Swaps in a minibinder against methylmalonyl-CoA epimerase

The surface that the binder covered on bacterial methylmalonyl-CoA epimerase combined a hydrophobic patch, built from strands and loops, with a helix bearing basic side chains and a polar loop. All structures were predicted, and every change in binding came from a computational assessment of those interfaces, with nothing measured.

Target sequence: MNTTPTGGSVDRPEGRHRDRGPADDLSPFLLCVDHVGLAVPDLDAAIAFHCEVLGHRLVHQETNTEQGVREAMIAVGPPESEGGNATTMLQLLAPTGPESTIAKFLDRNGPGLQQLAYRVSDIEAASALLRERGLRLLYDEPRRGTAGSRINFIHPKDAGGVLVELVEPAG

Starting binder, 64 residues: SNKEPIPLSSFVSQAYELAEDLLDKGPTLEEKEELIQKAIARYREFGVSAKETRLAFRFFLGMN

Predicted structure:
């Protein structure tokens, strides 16, 4: 009787990921992409592309002169009344002038992804799991965000060069 | 006087970009500390404490 391979299951002590997929213990905490921030040089042109070419909906526009940013919030896809399911928002970000941090991003990287936010069910638990994997998080404890949310951030160098936000909505 | 407070996520994004801009220049430790002090003065007007500003900039400047 050969006791080694038949008794041990050594070749599967634990695939932490089935075939190197995402970590299963994080998946229950990452509910969806909450929003994606895109840096663009021309806000009006980007709005036209996303709304008129891709069929998305403009929800809100705002200029923050002191922060040097024009932004547009875009709901993806048709409205619910037409069978859409708008879970994730796009945030288009354009500079108002050359001293804007968005202008600096564009100069360094060109147009593209400026940030990615995941909606999480339990930010303390998600943060602890990410730290266990060796990722740096900005805050030891979550901080208050918009509308009573709680937030933290993953260091971009630990997330493929992308600033990643974790957001737990207020109830 | 009272500027409108900046949302925390907006502040963090700005701190990251400003820190990366400096890092591209190969800064000395003294130059990193100078950026932090200037940021503390600037962001206090937008409701960000000196502690929060120092934490974020040290984080992105790799001083932790």
């Amino acid at each position: 009787m050969n006791t080694t391979p038949t008794g041990g299951s050594v070749d599967r002590p634990e695939g932490r990921h089935r075939d190197r997929g995402p970590a299963d213990d994080l998946s229950p905490f990452l509910l969806c992409v909450d929003h994606v921030g895109l840096a663009v040089p021309d806000l009006d042109a980007a709005i036209a592309f996303h709304c008129e070419v891709l069929g998305h909906r403009l929800v809100h526009q705002e200029t923050n002169t002191e922060q040097g940013v024009r932004e547009a919030m875009i709901a993806v896809g048709p409205p619910e009344s037409e069978g859409g399911n708008a879970t994730t928002m796009l945030q288009l970000l354009a500079p108002t002038g050359p001293e804007s941090t968005i202008a600096k991003f564009l100069d360094r990287n060109g147009p593209g992804l400026q940030q990615l936010a995941y909606r999480v069910s339990d930010i303390e638990a998600a943060s602890a799991l990410l730290r266990e994997r060796g990722l740096r998080l900005l805050y030891d404890e979550p901080r208050r965000g918009t509308a009573g949310s709680r937030i933290n951030f993953i260091h971009p160098k630990d997330a493929g060069g992308v600033l990643v936000e974790l957001v737990e909505p207020a109830g | 006087s009272n500027k409108e407070p900046i949302p925390l996520s907006s502040f963090v994004s700005q701190a990251y970009e400003l820190a990366e801009d400096l890092l591209d220049k190969g800064p000395t430790l003294e130059e990193k500390e100078e950026l932090i002090q200037k940021a503390i003065a600037r962001y206090r007007e937008f409701g960000v404490s000196a502690k929060e500003t120092r934490l974020a900039f040290r984080f992105f400047l790799g001083m932790n």

The binder's first and third helices met the patch around target Leu138, Phe153 and Leu163, which was flanked by Tyr139 and Arg143. Its first helix also ran past target Thr101, Lys104, Phe105 and Arg108, while its N-terminal loop and second helix reached target Glu66 and Gln67. Each trial altered the working design, meaning the best one so far, which at first was the starting binder.

1. Asp24Arg/Leu29Lys changed a first-helix aspartate that formed a salt bridge with target Arg108, and a second-helix leucine with no lasting target contact. The pair was predicted to benefit binding and was carried into the working design. Arg24 lay against target Arg108 despite their like charges, Lys29 stayed off the interface, and binder Glu52 gained a hydrogen bond to target Tyr139. Arginines can stack, and the new bond may have helped, but neither swap could be credited alone.

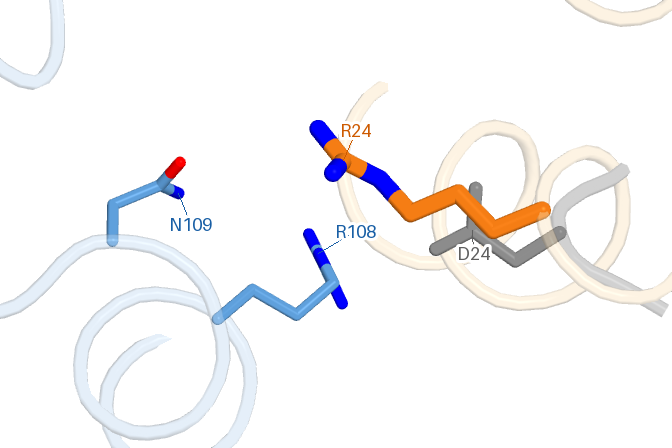
Asp24Arg beside target Arg108 and Asn109, with the old side chain in gray, the new one in orange and target residues in blue. Here and below, any dashes link polar atoms that lie close in one sampled model; the description keeps to bonds found in a majority of the models.

2. Val12Ala/Arg42Gln shortened a first-helix valine resting on target Leu138 and Phe153, and replaced a second-helix arginine outside the interface. The variant was expected to lose affinity and was set aside. Ala12 still reached Phe153 but no longer Leu138, while Gln42 found no regular partner. Poorer hydrophobic packing was the likely cause, although the swaps were not separated.

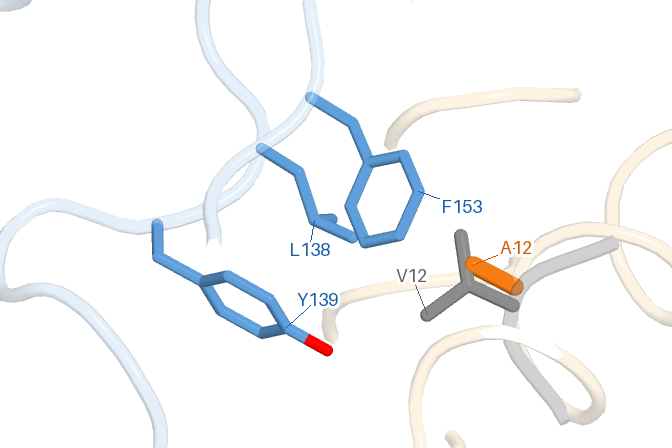
Val12Ala with target Leu138, Tyr139 and Phe153.

3. Arg24Phe put an aromatic ring in place of the binder arginine that lay against target Arg108. Carrying it, the binder was predicted to bind far worse than the working design. It could not be placed reliably on the target, so there were no new contacts to interpret. A ring can stack on arginine, but this position may have needed a polar side chain, as aspartate and arginine both supplied.

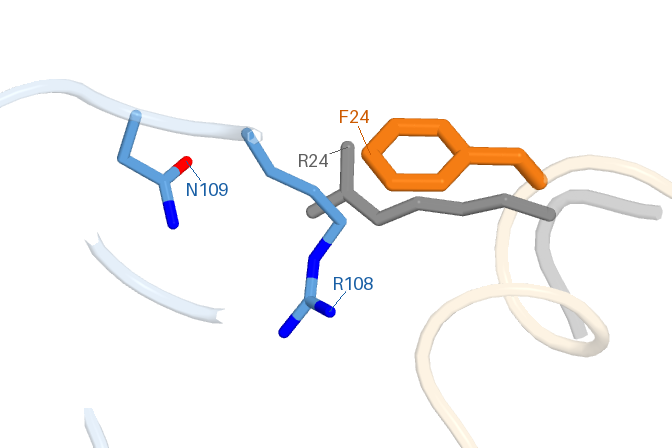
Arg24Phe, laid onto the earlier design's pose, near target Arg108 and Asn109.

4. Phe59Leu altered a third-helix residue that lay across target Arg136, Leu137, Leu138 and His155 and made a backbone hydrogen bond to His155. When it was introduced, computed binding was greatly weakened. No dependable bound arrangement emerged. Since leucine is also hydrophobic, the breadth and flat shape of the ring probably mattered.

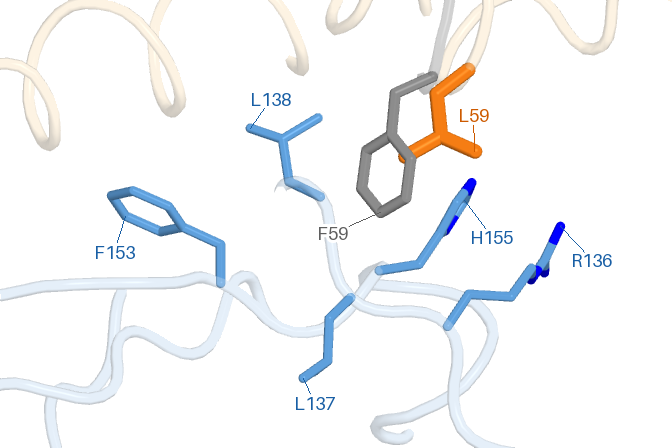
Phe59Leu with target Arg136, Leu137, Leu138, Phe153 and His155.

5. Ile6Phe/Val12Ile enlarged both a binder loop residue touching target Gln67 and the valine on target Leu138 and Phe153. The pair was predicted to be strongly detrimental. Ile12 kept the valine's partners and added target Leu163, but Phe6 lost Gln67. Packing also disappeared between binder Lys3 and target Glu66, and between binder Leu8 and target Tyr139 and Arg143. Extra bulk at either position may have dislodged the binder's N-terminal segment.

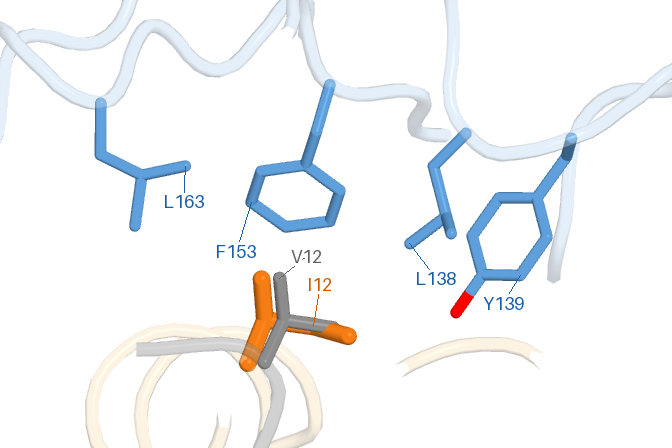
Val12Ile with target Leu138, Tyr139, Phe153 and Leu163.

6. Glu4Arg/Arg42Ile reversed the charge of a binder loop residue that only grazed target Glu66 and Gln67, and replaced the noncontacting arginine of the second helix. The variant was expected to lose a great deal of affinity. Its position on the target was uncertain, and the sparse original contacts did not explain so large an effect.

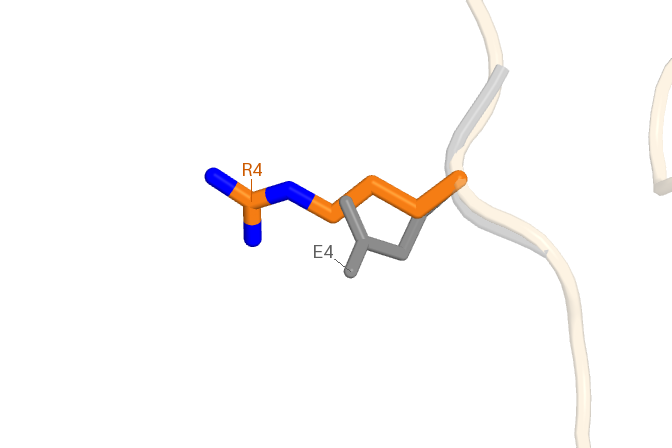
Glu4Arg, laid onto the earlier design's pose, with no target residue near enough to draw.

7. Gln14Leu/Tyr16Asp changed two first-helix residues, the glutamine lying against target Thr101 and the tyrosine against target Pro156 and Leu163. With both swaps, the binder was modelled as binding far worse than the working design. No trustworthy complex was obtained. A carboxylate would be costly to bury on that nonpolar surface, but this trial could not divide the loss between the swaps.

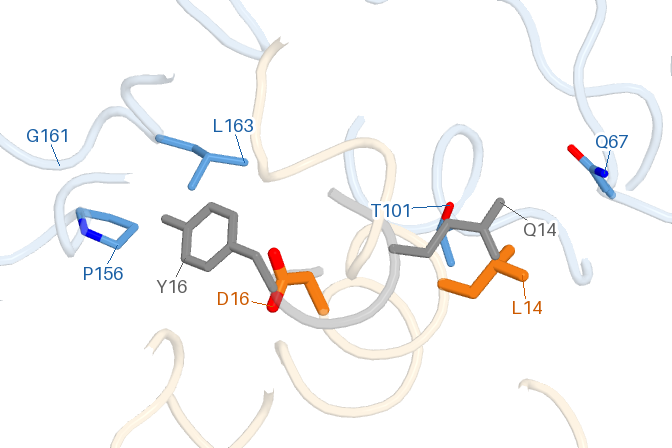
Gln14Leu/Tyr16Asp, laid onto the earlier design's pose, with target Gln67, Thr101, Pro156, Gly161 and Leu163.

8. Glu52Asn replaced the third-helix glutamate that formed a salt bridge with target Arg143 and a hydrogen bond with Tyr139. Once it was introduced, predicted binding fell sharply. The binder had no well-defined placement. A shorter, neutral amide would forfeit the charge pairing and might also fall short of the tyrosine.

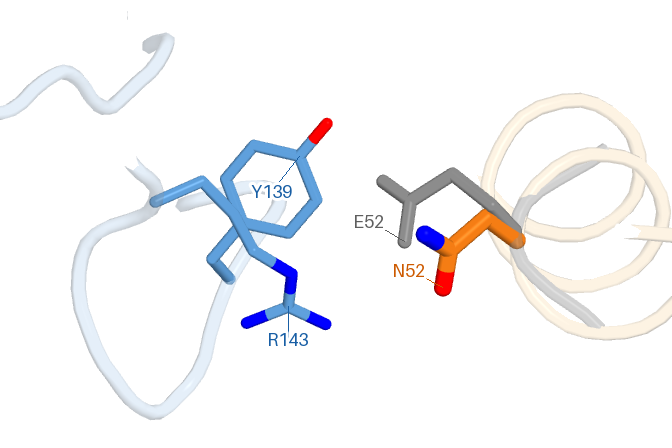
Glu52Asn, laid onto the earlier design's pose, beside target Tyr139 and Arg143.

9. Glu52Ala cut the same partner of target Tyr139 and Arg143 back to a methyl group. Relative to the working design, it was predicted to be highly detrimental. Again the bound geometry was unresolved. With neither a polar nor a nonpolar replacement serving, the glutamate's charge, its reach or both seemed to be required.

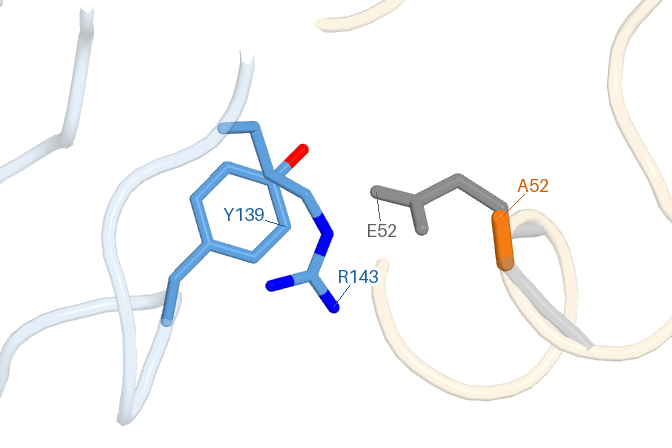
Glu52Ala, laid onto the earlier design's pose, beside target Tyr139 and Arg143.

10. Phe59Ile put a beta-branched side chain in place of the binder ring spanning target Arg136, Leu137, Leu138 and His155. The variant was expected to lose much of its affinity. Ile59 retained only Leu138, and binder Phe60 came away from target Leu163. Binder Pro7, Val12 and Asp21 gained contacts with target Thr146, Leu163 and Lys104, respectively, but these apparently could not make up for the ring's coverage.

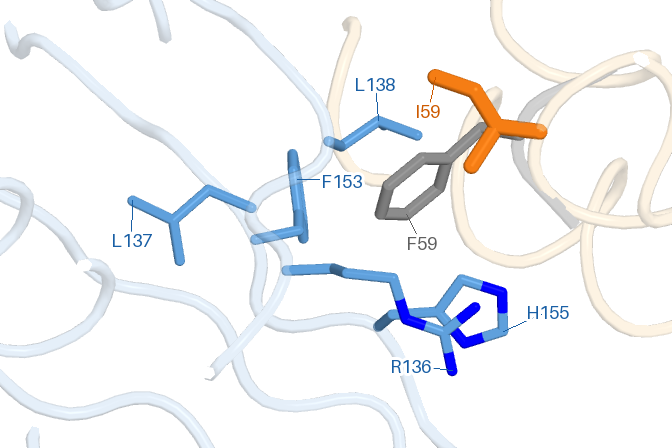
Phe59Ile with target Arg136, Leu137, Leu138, Phe153 and His155.

11. Phe46Lys replaced a second-helix ring that leaned on target Glu66 and Gln67. Carrying it, the binder was predicted to bind about as well as the working design, and the swap was not kept. Lys46 donated a hydrogen bond to the backbone of target Glu66. On this polar loop, the bond plausibly compensated for the lost packing.

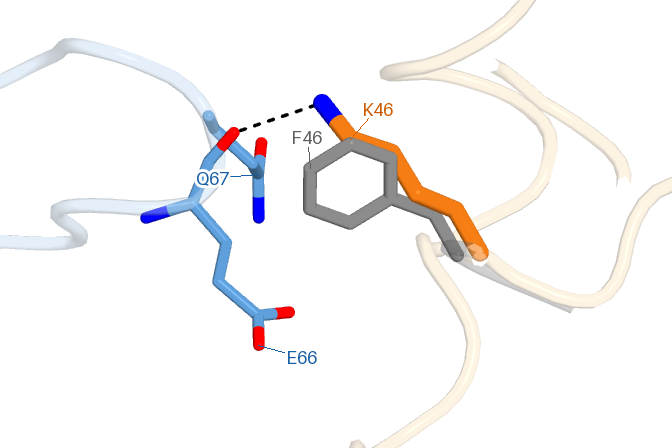
Phe46Lys beside target Glu66 and Gln67.

12. Glu17Gln/Phe46Leu neutralized a first-helix glutamate that rested on target Thr101 and Phe105 and paired with Arg108, and shrank the side chain on target Glu66 and Gln67. With these introduced, modelled binding was much weaker. Gln17 kept the packing but exchanged the salt bridge for a hydrogen bond, while Leu46 merely brushed Glu66. Both may have contributed, since glutamine lacked the charge and leucine, unlike lysine, offered no compensating polar bond.

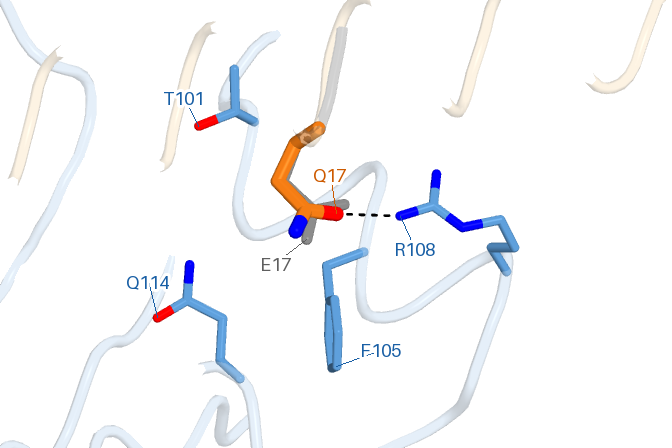
Glu17Gln with target Thr101, Phe105, Arg108 and Gln114.

13. Ser13Glu lengthened a first-helix serine that was in only marginal contact with target Gln114, Gln115 and Leu163. The swap was predicted to be roughly neutral, and the serine stayed. Glu13 hydrogen-bonded to Gln115 and fitted against it and Leu163, but also approached target Glu165. Repulsion between the carboxylates may have cancelled the gain.

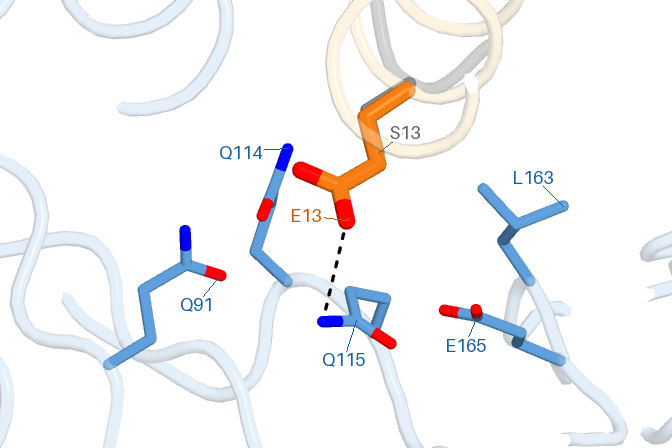
Ser13Glu with target Gln91, Gln114, Gln115, Leu163 and Glu165.

14. Gln14Leu, this time alone, replaced the binder glutamine beside target Thr101. The variant was expected to suffer a large loss of affinity. It found no convincing position on the target, even with binder Tyr16 intact. Gln14 had hydrogen-bonded to target Gln67 in the starting complex, which suggested a site better suited to an amide than to a hydrocarbon.

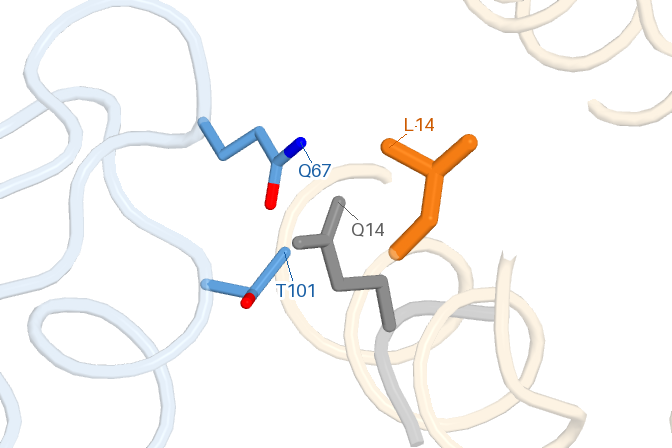
Gln14Leu, laid onto the earlier design's pose, with target Gln67 and Thr101.

15. Leu55Gln put an amide in place of a third-helix leucine that sat against target Tyr139. With this swap the binder was predicted to bind better, and it became the working design. Gln55 preserved the tyrosine contact and added a hydrogen bond to the backbone of target Leu138. The gain probably came from satisfying a backbone polar group without giving up packing.

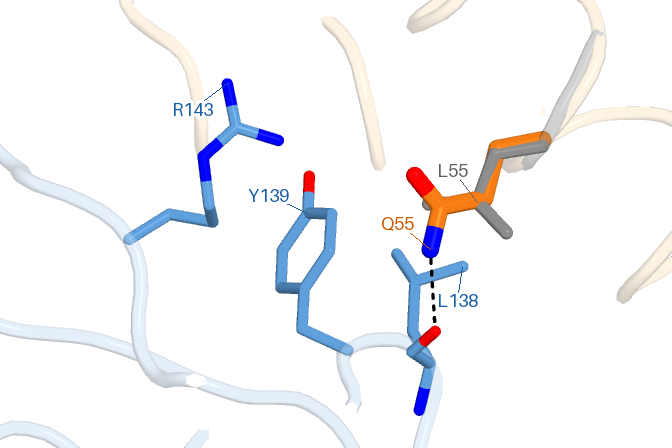
Leu55Gln with target Leu138, Tyr139 and Arg143.

16. Phe59Ile was tried again, now alongside Gln55, where the ring still covered target Arg136, Leu137, Leu138 and His155. When it was introduced, predicted binding was weakened, so phenylalanine stayed. Ile59 again held only Leu138. Binder Pro7 and Val12 picked up target Thr146 and Leu163, and binder Gln14 shifted its hydrogen bond from the backbone of target Gln67 to the side chain. Meanwhile, binder Tyr16 left target Leu163, and binder Glu52 lost its hydrogen bond to target Tyr139. The missing ring remained the likeliest cause.

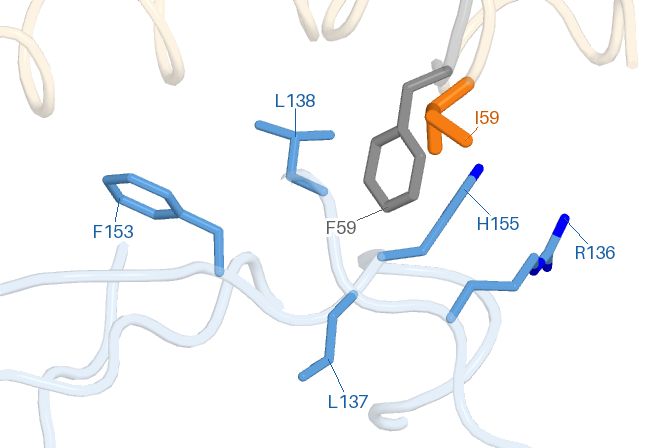
Phe59Ile beside target Arg136, Leu137, Leu138, Phe153 and His155.

The best design overall carried Asp24Arg/Leu29Lys/Leu55Gln and was predicted to bind far better than the starting binder.

Final sequence: SNKEPIPLSSFVSQAYELAEDLLRKGPTKEEKEELIQKAIARYREFGVSAKETRQAFRFFLGMN

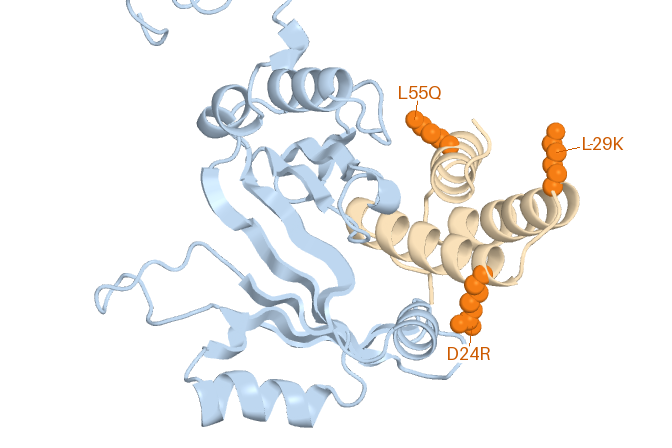
The whole final complex, with the target in pale blue, the binder in pale orange and the side chains that differ from the start as orange spheres.

On the hydrophobic patch, the predictions favored a broad aromatic ring at binder position 59, where neither leucine nor isoleucine served. Valine appeared to suit position 12, although its smaller and larger replacements were tested only with other swaps. Binder Leu8, Tyr16 and Phe60 completed this packing, but none was varied alone.

Around the patch, the predictions favored well-matched polar groups on the binder: Glu52 for target Arg143 and Tyr139, Gln55 for the Leu138 backbone, Gln14 between Gln67 and Thr101, and probably Glu17 for Arg108. Binder position 46 accepted phenylalanine or lysine, and position 13 serine or glutamate. Arg24 and Lys29 were favored as a pair, though neither held a steady contact in the final complex. The swaps to avoid, by these predictions, were those that removed the ring at 59, shortened and neutralized the acid at 52, or put a hydrophobic side chain at 14 or 24.